Q: The target is a phasin domain-containing protein, possibly just one domain of it.

Target sequence: MFKVEDFQNYGKEQFETAVNSATTVQNGLHAIATAYGDYTKKSFEDTKSYVEKLSGVKSLDKVLEVQTEYAKSAYETFVADSQKIAGLYSDLAKQAFKPLEGLAAKFTPPAAH

Starting minibinder: SLEAFPRFKLREIARAEAKVLINFAREDMDDEDEEKVAEDIRRAGEEEDFAGALERIERKYDLPRLLRLAIENFISFMRFLRQ

Predicted complex (target, then binder):
Amino acid sequence: MFKVEDFQNYGKEQFETAVNSATTVQNGLHAIATAYGDYTKKSFEDTKSYVEKLSGVKSLDKVLEVQTEYAKSAYETFVADSQKIAGLYSDLAKQAFKPLEGLAAKFTPPAAH
Amino acid sequence: SLEAFPRFKLREIARAEAKVLINFAREDMDDEDEEKVAEDIRRAGEEEDFAGALERIERKYDLPRLLRLAIENFISFMRFLRQ
């Protein structure tokens, strides 16, 4: 038989699950935004370093050397940060799906699924 | 992609390339001429007709033939960076 106390506990669990899910998603989005901000800052610093090195150049041979150094650094930064951001999106998806899976199990009639 | 930060990087790089060309050529051009050269290099990196873009810059600024290799290098590098 259903009790009033059981109904109250059920409602509390729903609210806490929704709050925890929203917090988890917000933390995941913040981590992604932070990683993107870190990438942008590093890319700007690499570009500034390249511009400063290039401004002192006196020969075409040195231009090629400085260009090659920047190209290598830019590629490494892009690959590393792309992999990090993709991993953060994957983590966010897993974390978001996990609470929804639990909610679906609690609220979905067994015959429906 | 059309991110604002990649365009900012290309403009700053083009400014540095323009400064190098001016230093190779004369070292007495003013800031306005530097910005014009930078914009021409940046736009040349967007063009499909590389040879036409190179000739246009060479003719516009009447640069010595020795600087042709530097201009060619910078346009090629701008095209590479856009990829």
């Amino acid at each position: 038989m259903f009790k009033v106390e059981d109904f109250q506990n059920y409602g509390k669990e729903q609210f806490e699950t929704a709050v925890n899910s929203a917090t988890t998603v917000q933390n995941g989005l913040h981590a992604i935004a932070t990683a993107y901000g870190d990438y942008t800052k590093k890319s700007f610093e690499d570009t500034k370093s390249y511009v400063e090195k290039l401004s002192g150049v006196k020969s075409l041979d040195k231009v090629l050397e400085v260009q090659t150094e920047y190209a290598k650094s830019a590629y490494e930064t892009f690959v590393a940060d792309s992999q990090k951001i993709a991993g953060l999106y994957s983590d966010l998806a897993k974390q978001a799906f996990k609470p929804l899976e639990g909610l679906a199990a609690k609220f979905t009639p067994p015959a429906a699924h | 992609s059309l991110e604002a930060f990649p365009r900012f990087k290309l403009r700053e790089i083009a400014r540095a390339e323009a400064k190098v060309l001016i230093n190779f050529a004369r070292e007495d051009m003013d800031d306005e001429d530097e910005e014009k050269v930078a914009e021409d290099i940046r736009r040349a990196g967007e063009e499909e007709d590389f040879a036409g873009a190179l000739e246009r810059i060479e003719r516009k600024y009447d640069l010595p033939r020795l600087l042709r290799l530097a201009i060619e290098n910078f346009i090629s590098f701008m095209r590479f960076l856009r990829q």

A: All structures and outcomes here are predictions, with no measured affinities behind them.

Q: The first trial puts E12H, A16L and F80P into the starting binder, our initial reference. E12 grazes target V51, A16 rests against it, and F80 meets target A71. Does predicted binding go down?

A: Yes, sharply, and no reliable bound arrangement emerges. Leucine may crowd V51, or proline may disrupt helix 4, but their effects can't be separated.

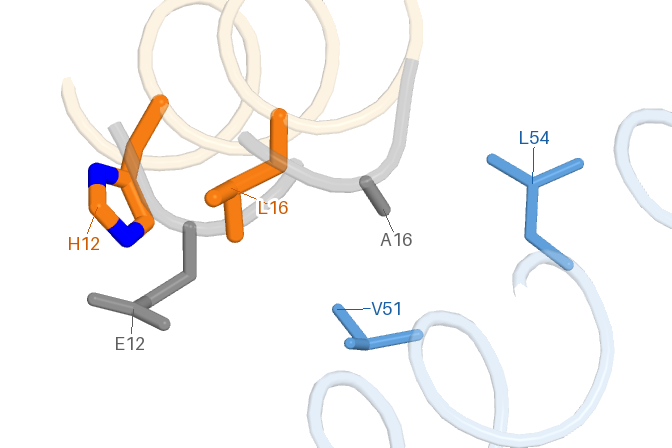
A16L and E12H are overlaid on the earlier pose near target V51 and L54, with old side chains gray, new ones orange and target residues blue. Only one of the repeated predictions is pictured each time, with dashes for its possible hydrogen bonds; a bond that most other predictions lack is treated as absent in the text.

Q: Next come A16E, E17K, K19Y and V20S in helix 1. A16 touches target V51, E17 brushes target L54 and Q67, V20 sits against L54, and K19 has no lasting contact. Is modelled binding tightened or loosened?

A: Greatly loosened, by the look of it, with no dependable placement. Polar side chains at 16 and 20 plausibly suit that hydrophobic patch poorly.

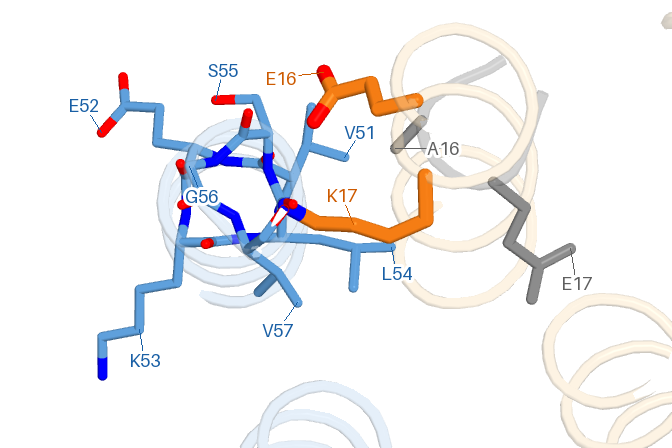
E17K and A16E are overlaid on the earlier pose beside target V51 through V57.

Q: G45A changes a helix 2 residue that makes no regular contact with the target. Is it a predicted gain, loss or wash?

A: A large gain, and this becomes the reference. A45 also stays off the target, but binder E17 now lies against target Y50 and hydrogen-bonds to it. Binder L66 reaches target L60, while I13 leaves target Y70. Alanine favors a helix more than glycine does, so it may steady the fold.

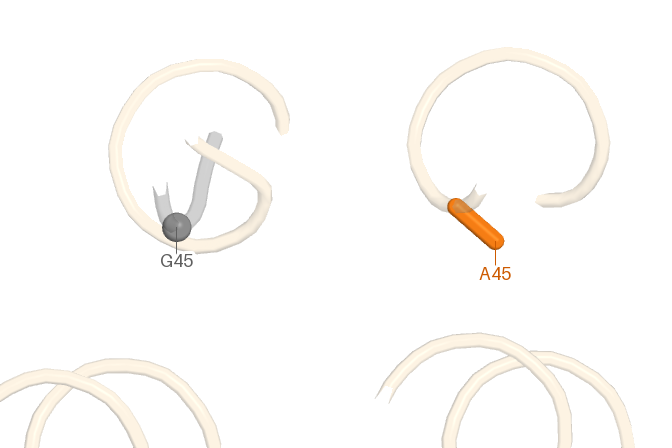
G45A is shown with the old binder overlaid on the new pose and no target residue close enough to draw.

Q: Take I13L, F24L, N73H and F74T. On the target, I13 touches T47 and Y50, F24 covers K58 and S59, N73 hydrogen-bonds to Q67, and F74 meets V63. Does this variant gain or lose predicted affinity?

A: It loses a great deal, and its position becomes uncertain. Removing the aromatic rings probably sacrifices packing, though no mutation is isolated.

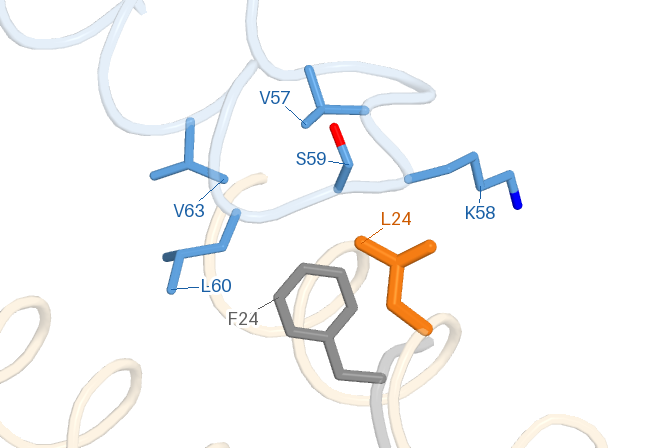
F24L is overlaid on the earlier pose near target K58, S59, L60 and V63.

Q: Now I13T, V20M, F74S and F77R. I13, V20 and F74 keep the contacts already described, and F77 nestles against target Y50, Q67 and Y70. In which direction is binding expected to move?

A: Steeply downward, with no convincing complex. Polar or charged groups replace much of the hydrophobic face, likely making it costlier to bury.

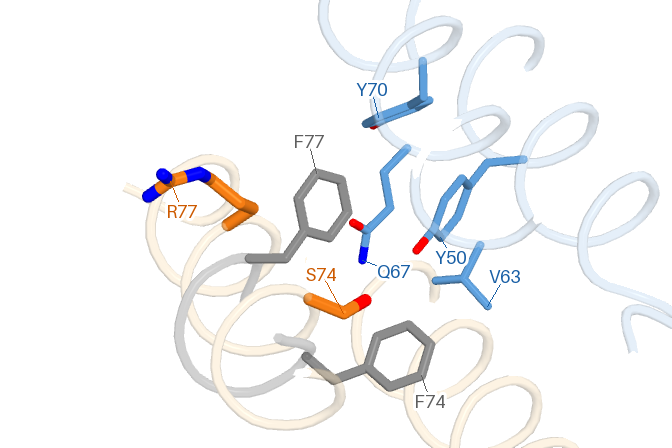
F77R and F74S are overlaid on the earlier pose near target Y50, V63, Q67 and Y70.

Q: Consider F5L, K9F and L81A. F5 skims target S43, K9 hydrogen-bonds to it and leans on target T47, and L81 touches target Y70. Does the variant at least match the reference's predicted binding?

A: No, it falls far short and has no trustworthy pose. Phenylalanine cannot supply lysine's hydrogen bond, and alanine may not reach Y70. Either could contribute.

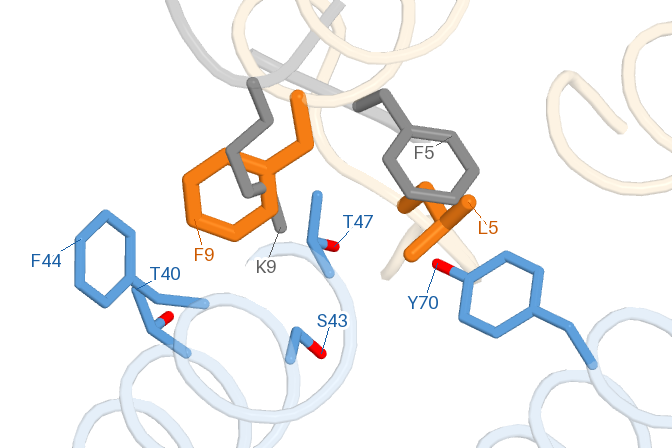
K9F and F5L are shown with target T40, S43, F44, T47 and Y70.

Q: R59E swaps the charge of a helix 3 residue with no stable target contact. Does computed binding drop?

A: Yes, heavily. E59 stays clear of the target too, yet binder E17 stops packing against target Y50 and binder L66 leaves target L60. The reversal may upset charge pairing within the binder, but the contacts don't reveal the cause.

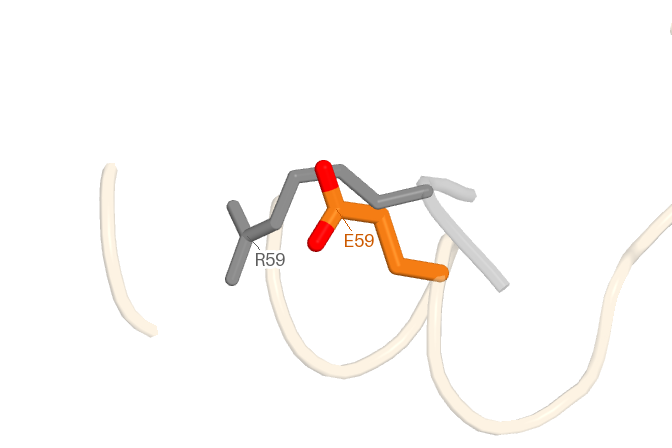
R59E is shown with no target residue close enough to draw.

Q: A38 in helix 2 is also away from the interface. Does A38I tighten or loosen predicted binding?

A: Seemingly neither. I38 picks up no contact, and the site appears to have room for it. The reference stays.

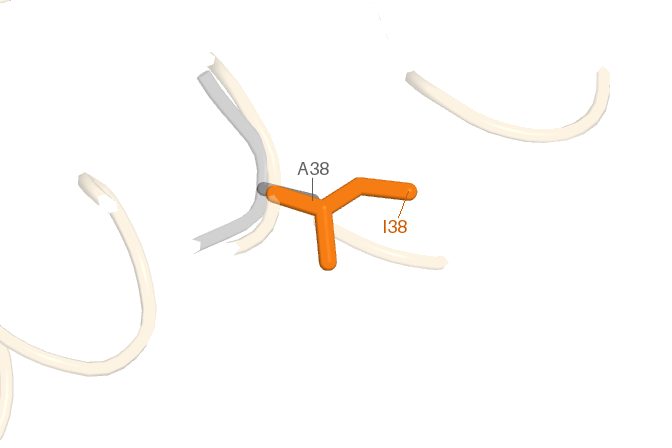
A38I is shown with no target residue within drawing range.

Q: What about F8Y, K9L, V20L and F24R? On the target, F8 meets F44, K9 engages S43 and T47, V20 touches L54, and F24 covers K58 and S59. Gain, loss or wash in the prediction?

A: A large loss, without a credible binding pose. The lysine's hydrogen bond is no longer possible, and arginine near target K58 may be repelled, but the cause remains unresolved.

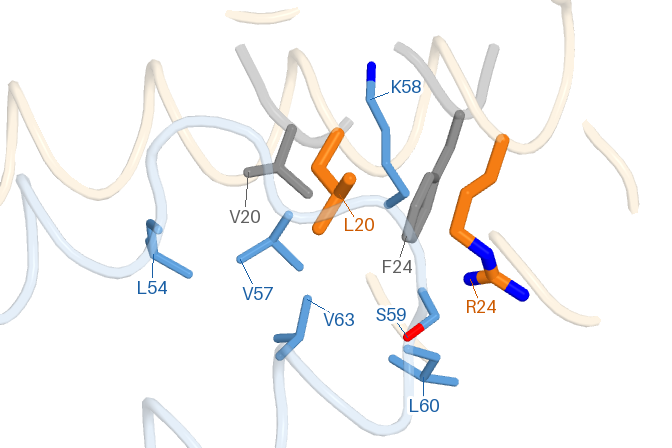
F24R and V20L are overlaid on the earlier pose near target L54, K58, S59 and V63.

Q: Another trial combines F8W, K9R, I13L and N23Q. F8 and K9 hold those same contacts, I13 touches target T47 and Y50, and N23 has no persistent partner. Is affinity expected to rise or fall?

A: It falls, and the binder shifts. W8 spreads over target S43, F44 and T47. R9 touches S43 and hydrogen-bonds to target T47 and Y70, L13 meets target Y50 and Y70, and Q23 stays free. Binder L2 gains target Y39, F78 and D81.

However, binder N73 loses its bond to target Q67, and E17 and L66 lose their packing. The bulkier residues may favor one end of the interface at the other's expense.

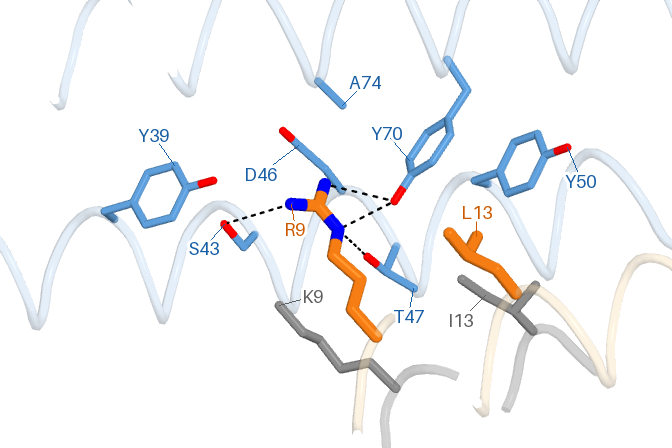
K9R and I13L are shown near target S43, T47, Y50 and Y70.

Q: V20Y changes only the valine resting on target L54. Which way does it push modelled binding?

A: Far downward, leaving no well-defined complex. The ring is probably too big for the site. Serine, methionine and leucine here also appear only in much poorer variants, consistent with a snug fit for valine, though those carry other mutations.

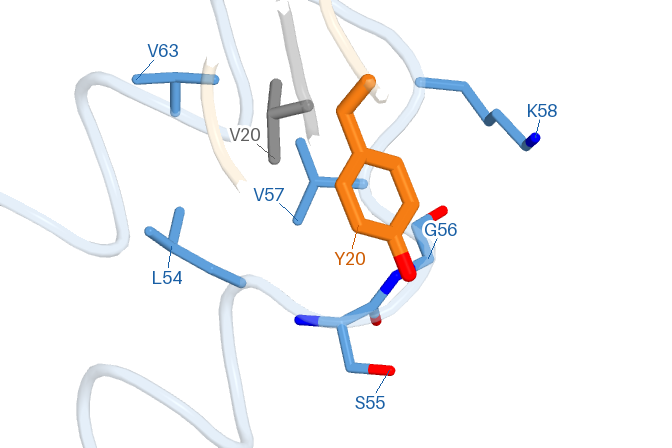
V20Y is overlaid on the earlier pose near target L54, V57, K58 and V63.

Q: Next are F5Y, K9R and F74I. F5 grazes target S43, K9 engages S43 and T47, and F74 lies against target V63. Is predicted binding at least as good as the reference's?

A: No, it is far weaker, and the placement is unreliable. An earlier R9 variant still docks, which hints at the extra hydroxyl at 5 or the missing ring at 74, without settling it.

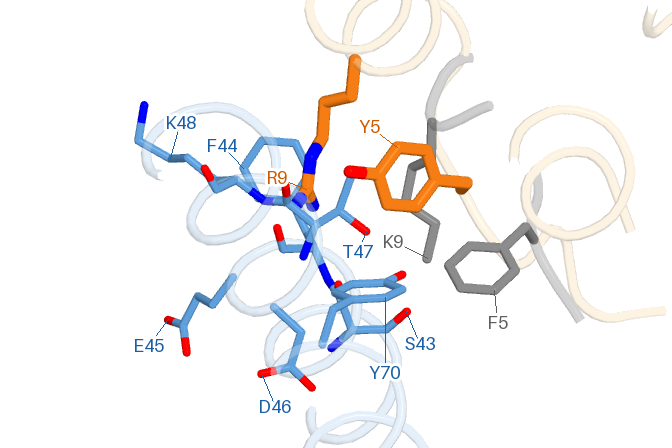
K9R and F5Y are overlaid on the earlier pose near target S43, F44, T47 and Y70.

Q: Take K9T, N73Y, F74N and F77L. K9 and N73 hydrogen-bond to target S43 and Q67 respectively, F74 touches target V63, and F77 meets target Y50, Q67 and Y70. Does binding decline in the prediction?

A: Yes, severely, with no clear docking arrangement. Changing those hydrogen-bonding groups and aromatic rings together probably removes too much support.

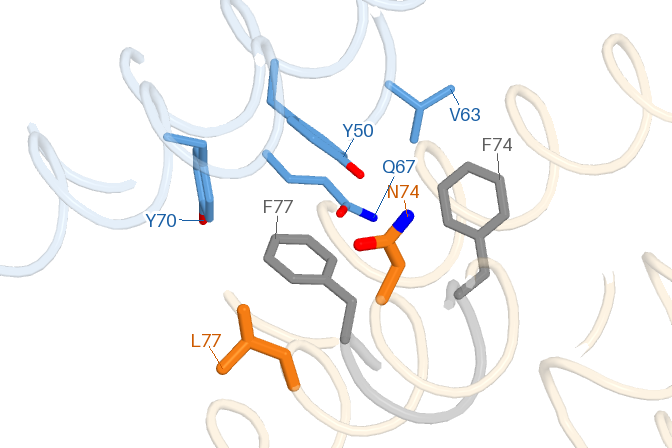
F77L and F74N are overlaid on the earlier pose near target Y50, V63, Q67 and Y70.

Q: L66 in helix 4 sits against target L60. With L66Y, is computed binding tighter or looser?

A: Apparently neither, so the reference stands. Y66 keeps that packing and hydrogen-bonds to the L60 backbone. Binder F24 also reaches L60, but F8 loses target F44, so the changes may cancel.

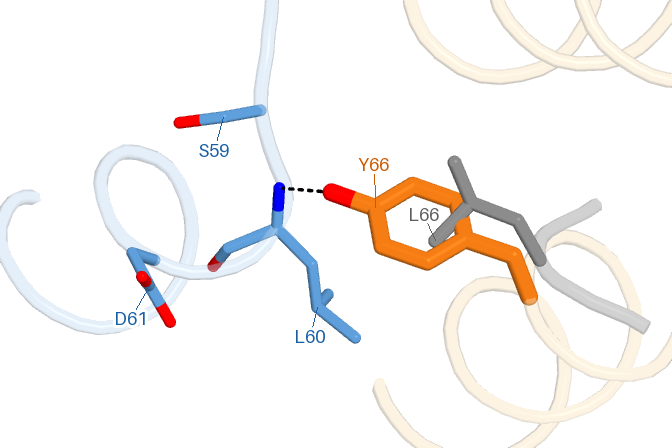
L66Y is shown beside target S59, L60 and D61.

Q: Now E12L, D62P, R65E and L66R. E12 brushes target V51 and L66 touches target L60, while D62 in a loop and R65 in helix 4 lack regular partners. Predicted gain, loss or wash?

A: A gain, and all four mutations enter the reference. L12 meets target F44, R66 hydrogen-bonds to the backbone of target K58, and binder L69 now covers L60. P62 and E65 remain off the target. Added packing, the backbone bond or a stiffer loop could each help.

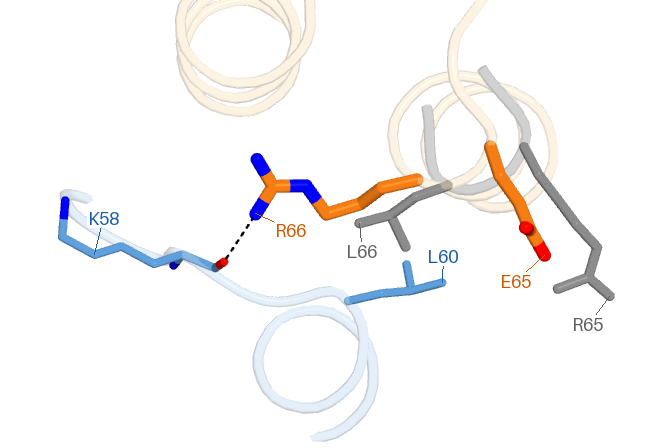
L66R and R65E are shown near target K58 and L60.

Q: P6A, M78F and F80R change residues with no consistent target contact in this reference, where F80 no longer meets target A71. Does the variant gain or lose modelled affinity?

A: It gains, and becomes the reference. The new side chains make no lasting target contacts either. However, binder L2 reaches target Y36, F5 meets target F44 as L12 leaves it, and F74 adds target Q67. Removing proline may let the start of helix 1 settle better, though P6A isn't tested alone.

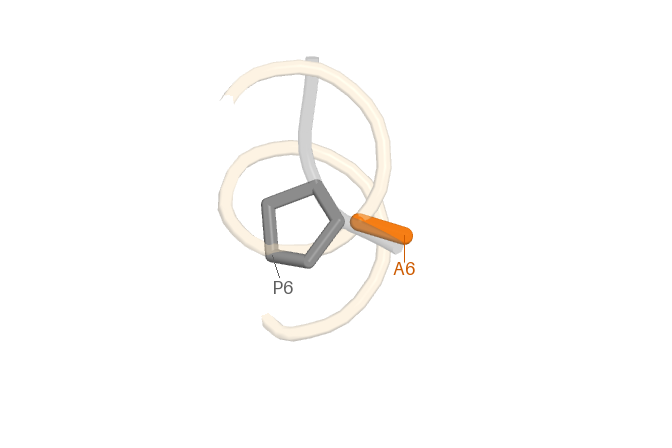
P6A is shown with no target residue near enough to draw.

Q: N73Q lengthens the side chain that hydrogen-bonds to target Q67. In which direction does predicted binding go?

A: It stays roughly put, and N73 is retained. Q73 preserves the bond and also touches target L64, suggesting that either amide serves here.

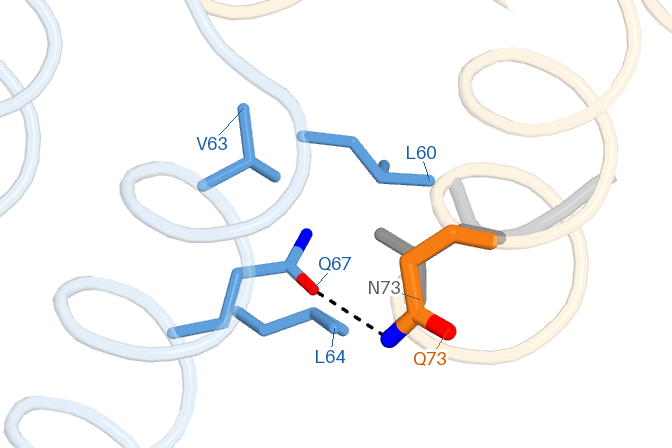
N73Q is shown with target L60, V63, L64 and Q67.

Q: Consider E17Q, A18S, A38I and E58L. E17 lies against target Y50 and hydrogen-bonds to it, while the others have no steady partners. Is this variant expected to bind at least as well as the reference?

A: Yes, it about matches it, but doesn't replace it. Q17 keeps the bond without the packing, and S18, I38 and L58 stay off the target. Binder F24 gains target V63, while F74 loses target Q67. The bond to Y50 apparently needs no negative charge.

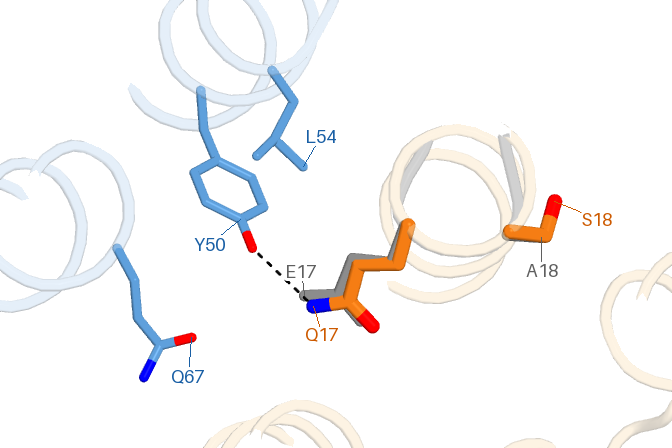
E17Q and A18S are shown near target Y50, L54 and Q67.

Q: Which design is best overall?

A: The one carrying P6A, E12L, G45A, D62P, R65E, L66R, M78F and F80R. It is predicted to bind far better than the start, with a confidently modelled interface.

Final sequence: SLEAFARFKLRLIARAEAKVLINFAREDMDDEDEEKVAEDIRRAAEEEDFAGALERIERKYPLPERLRLAIENFISFFRRLRQ

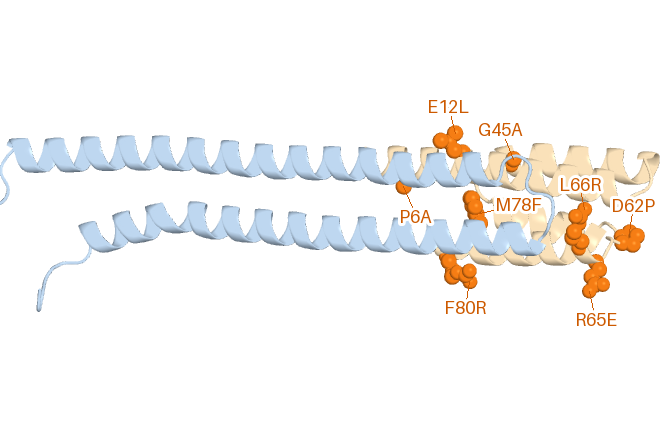
The final complex shows the target in pale blue, the binder in pale orange and side chains that differ from the start as orange spheres.

Q: What does this target want from a binder?

A: The predictions favor a largely hydrophobic face on binder helices 1 and 4. In helix 1, F5 and F8 cover target F44, I13 meets target T47, Y50 and Y70, compact A16 and V20 fit target V51 and L54, and F24 lies over target K58 and S59. In helix 4, L69 covers target L60, while F74, F77 and L81 pack along target V63, Q67 and Y70.

They also favor hydrogen-bonding side chains around that face: K9 for target S43, glutamate or glutamine at 17 for target Y50, an amide at 73 for target Q67, and R66 for the target K58 backbone. Away from the interface, they prefer alanine to glycine at 45.

They disfavor a bulky ring at 20, glutamate at 59, and combinations that strip the aromatic residues or make the hydrophobic face polar. Most of those interface positions change only in groups, so their individual requirements remain uncertain.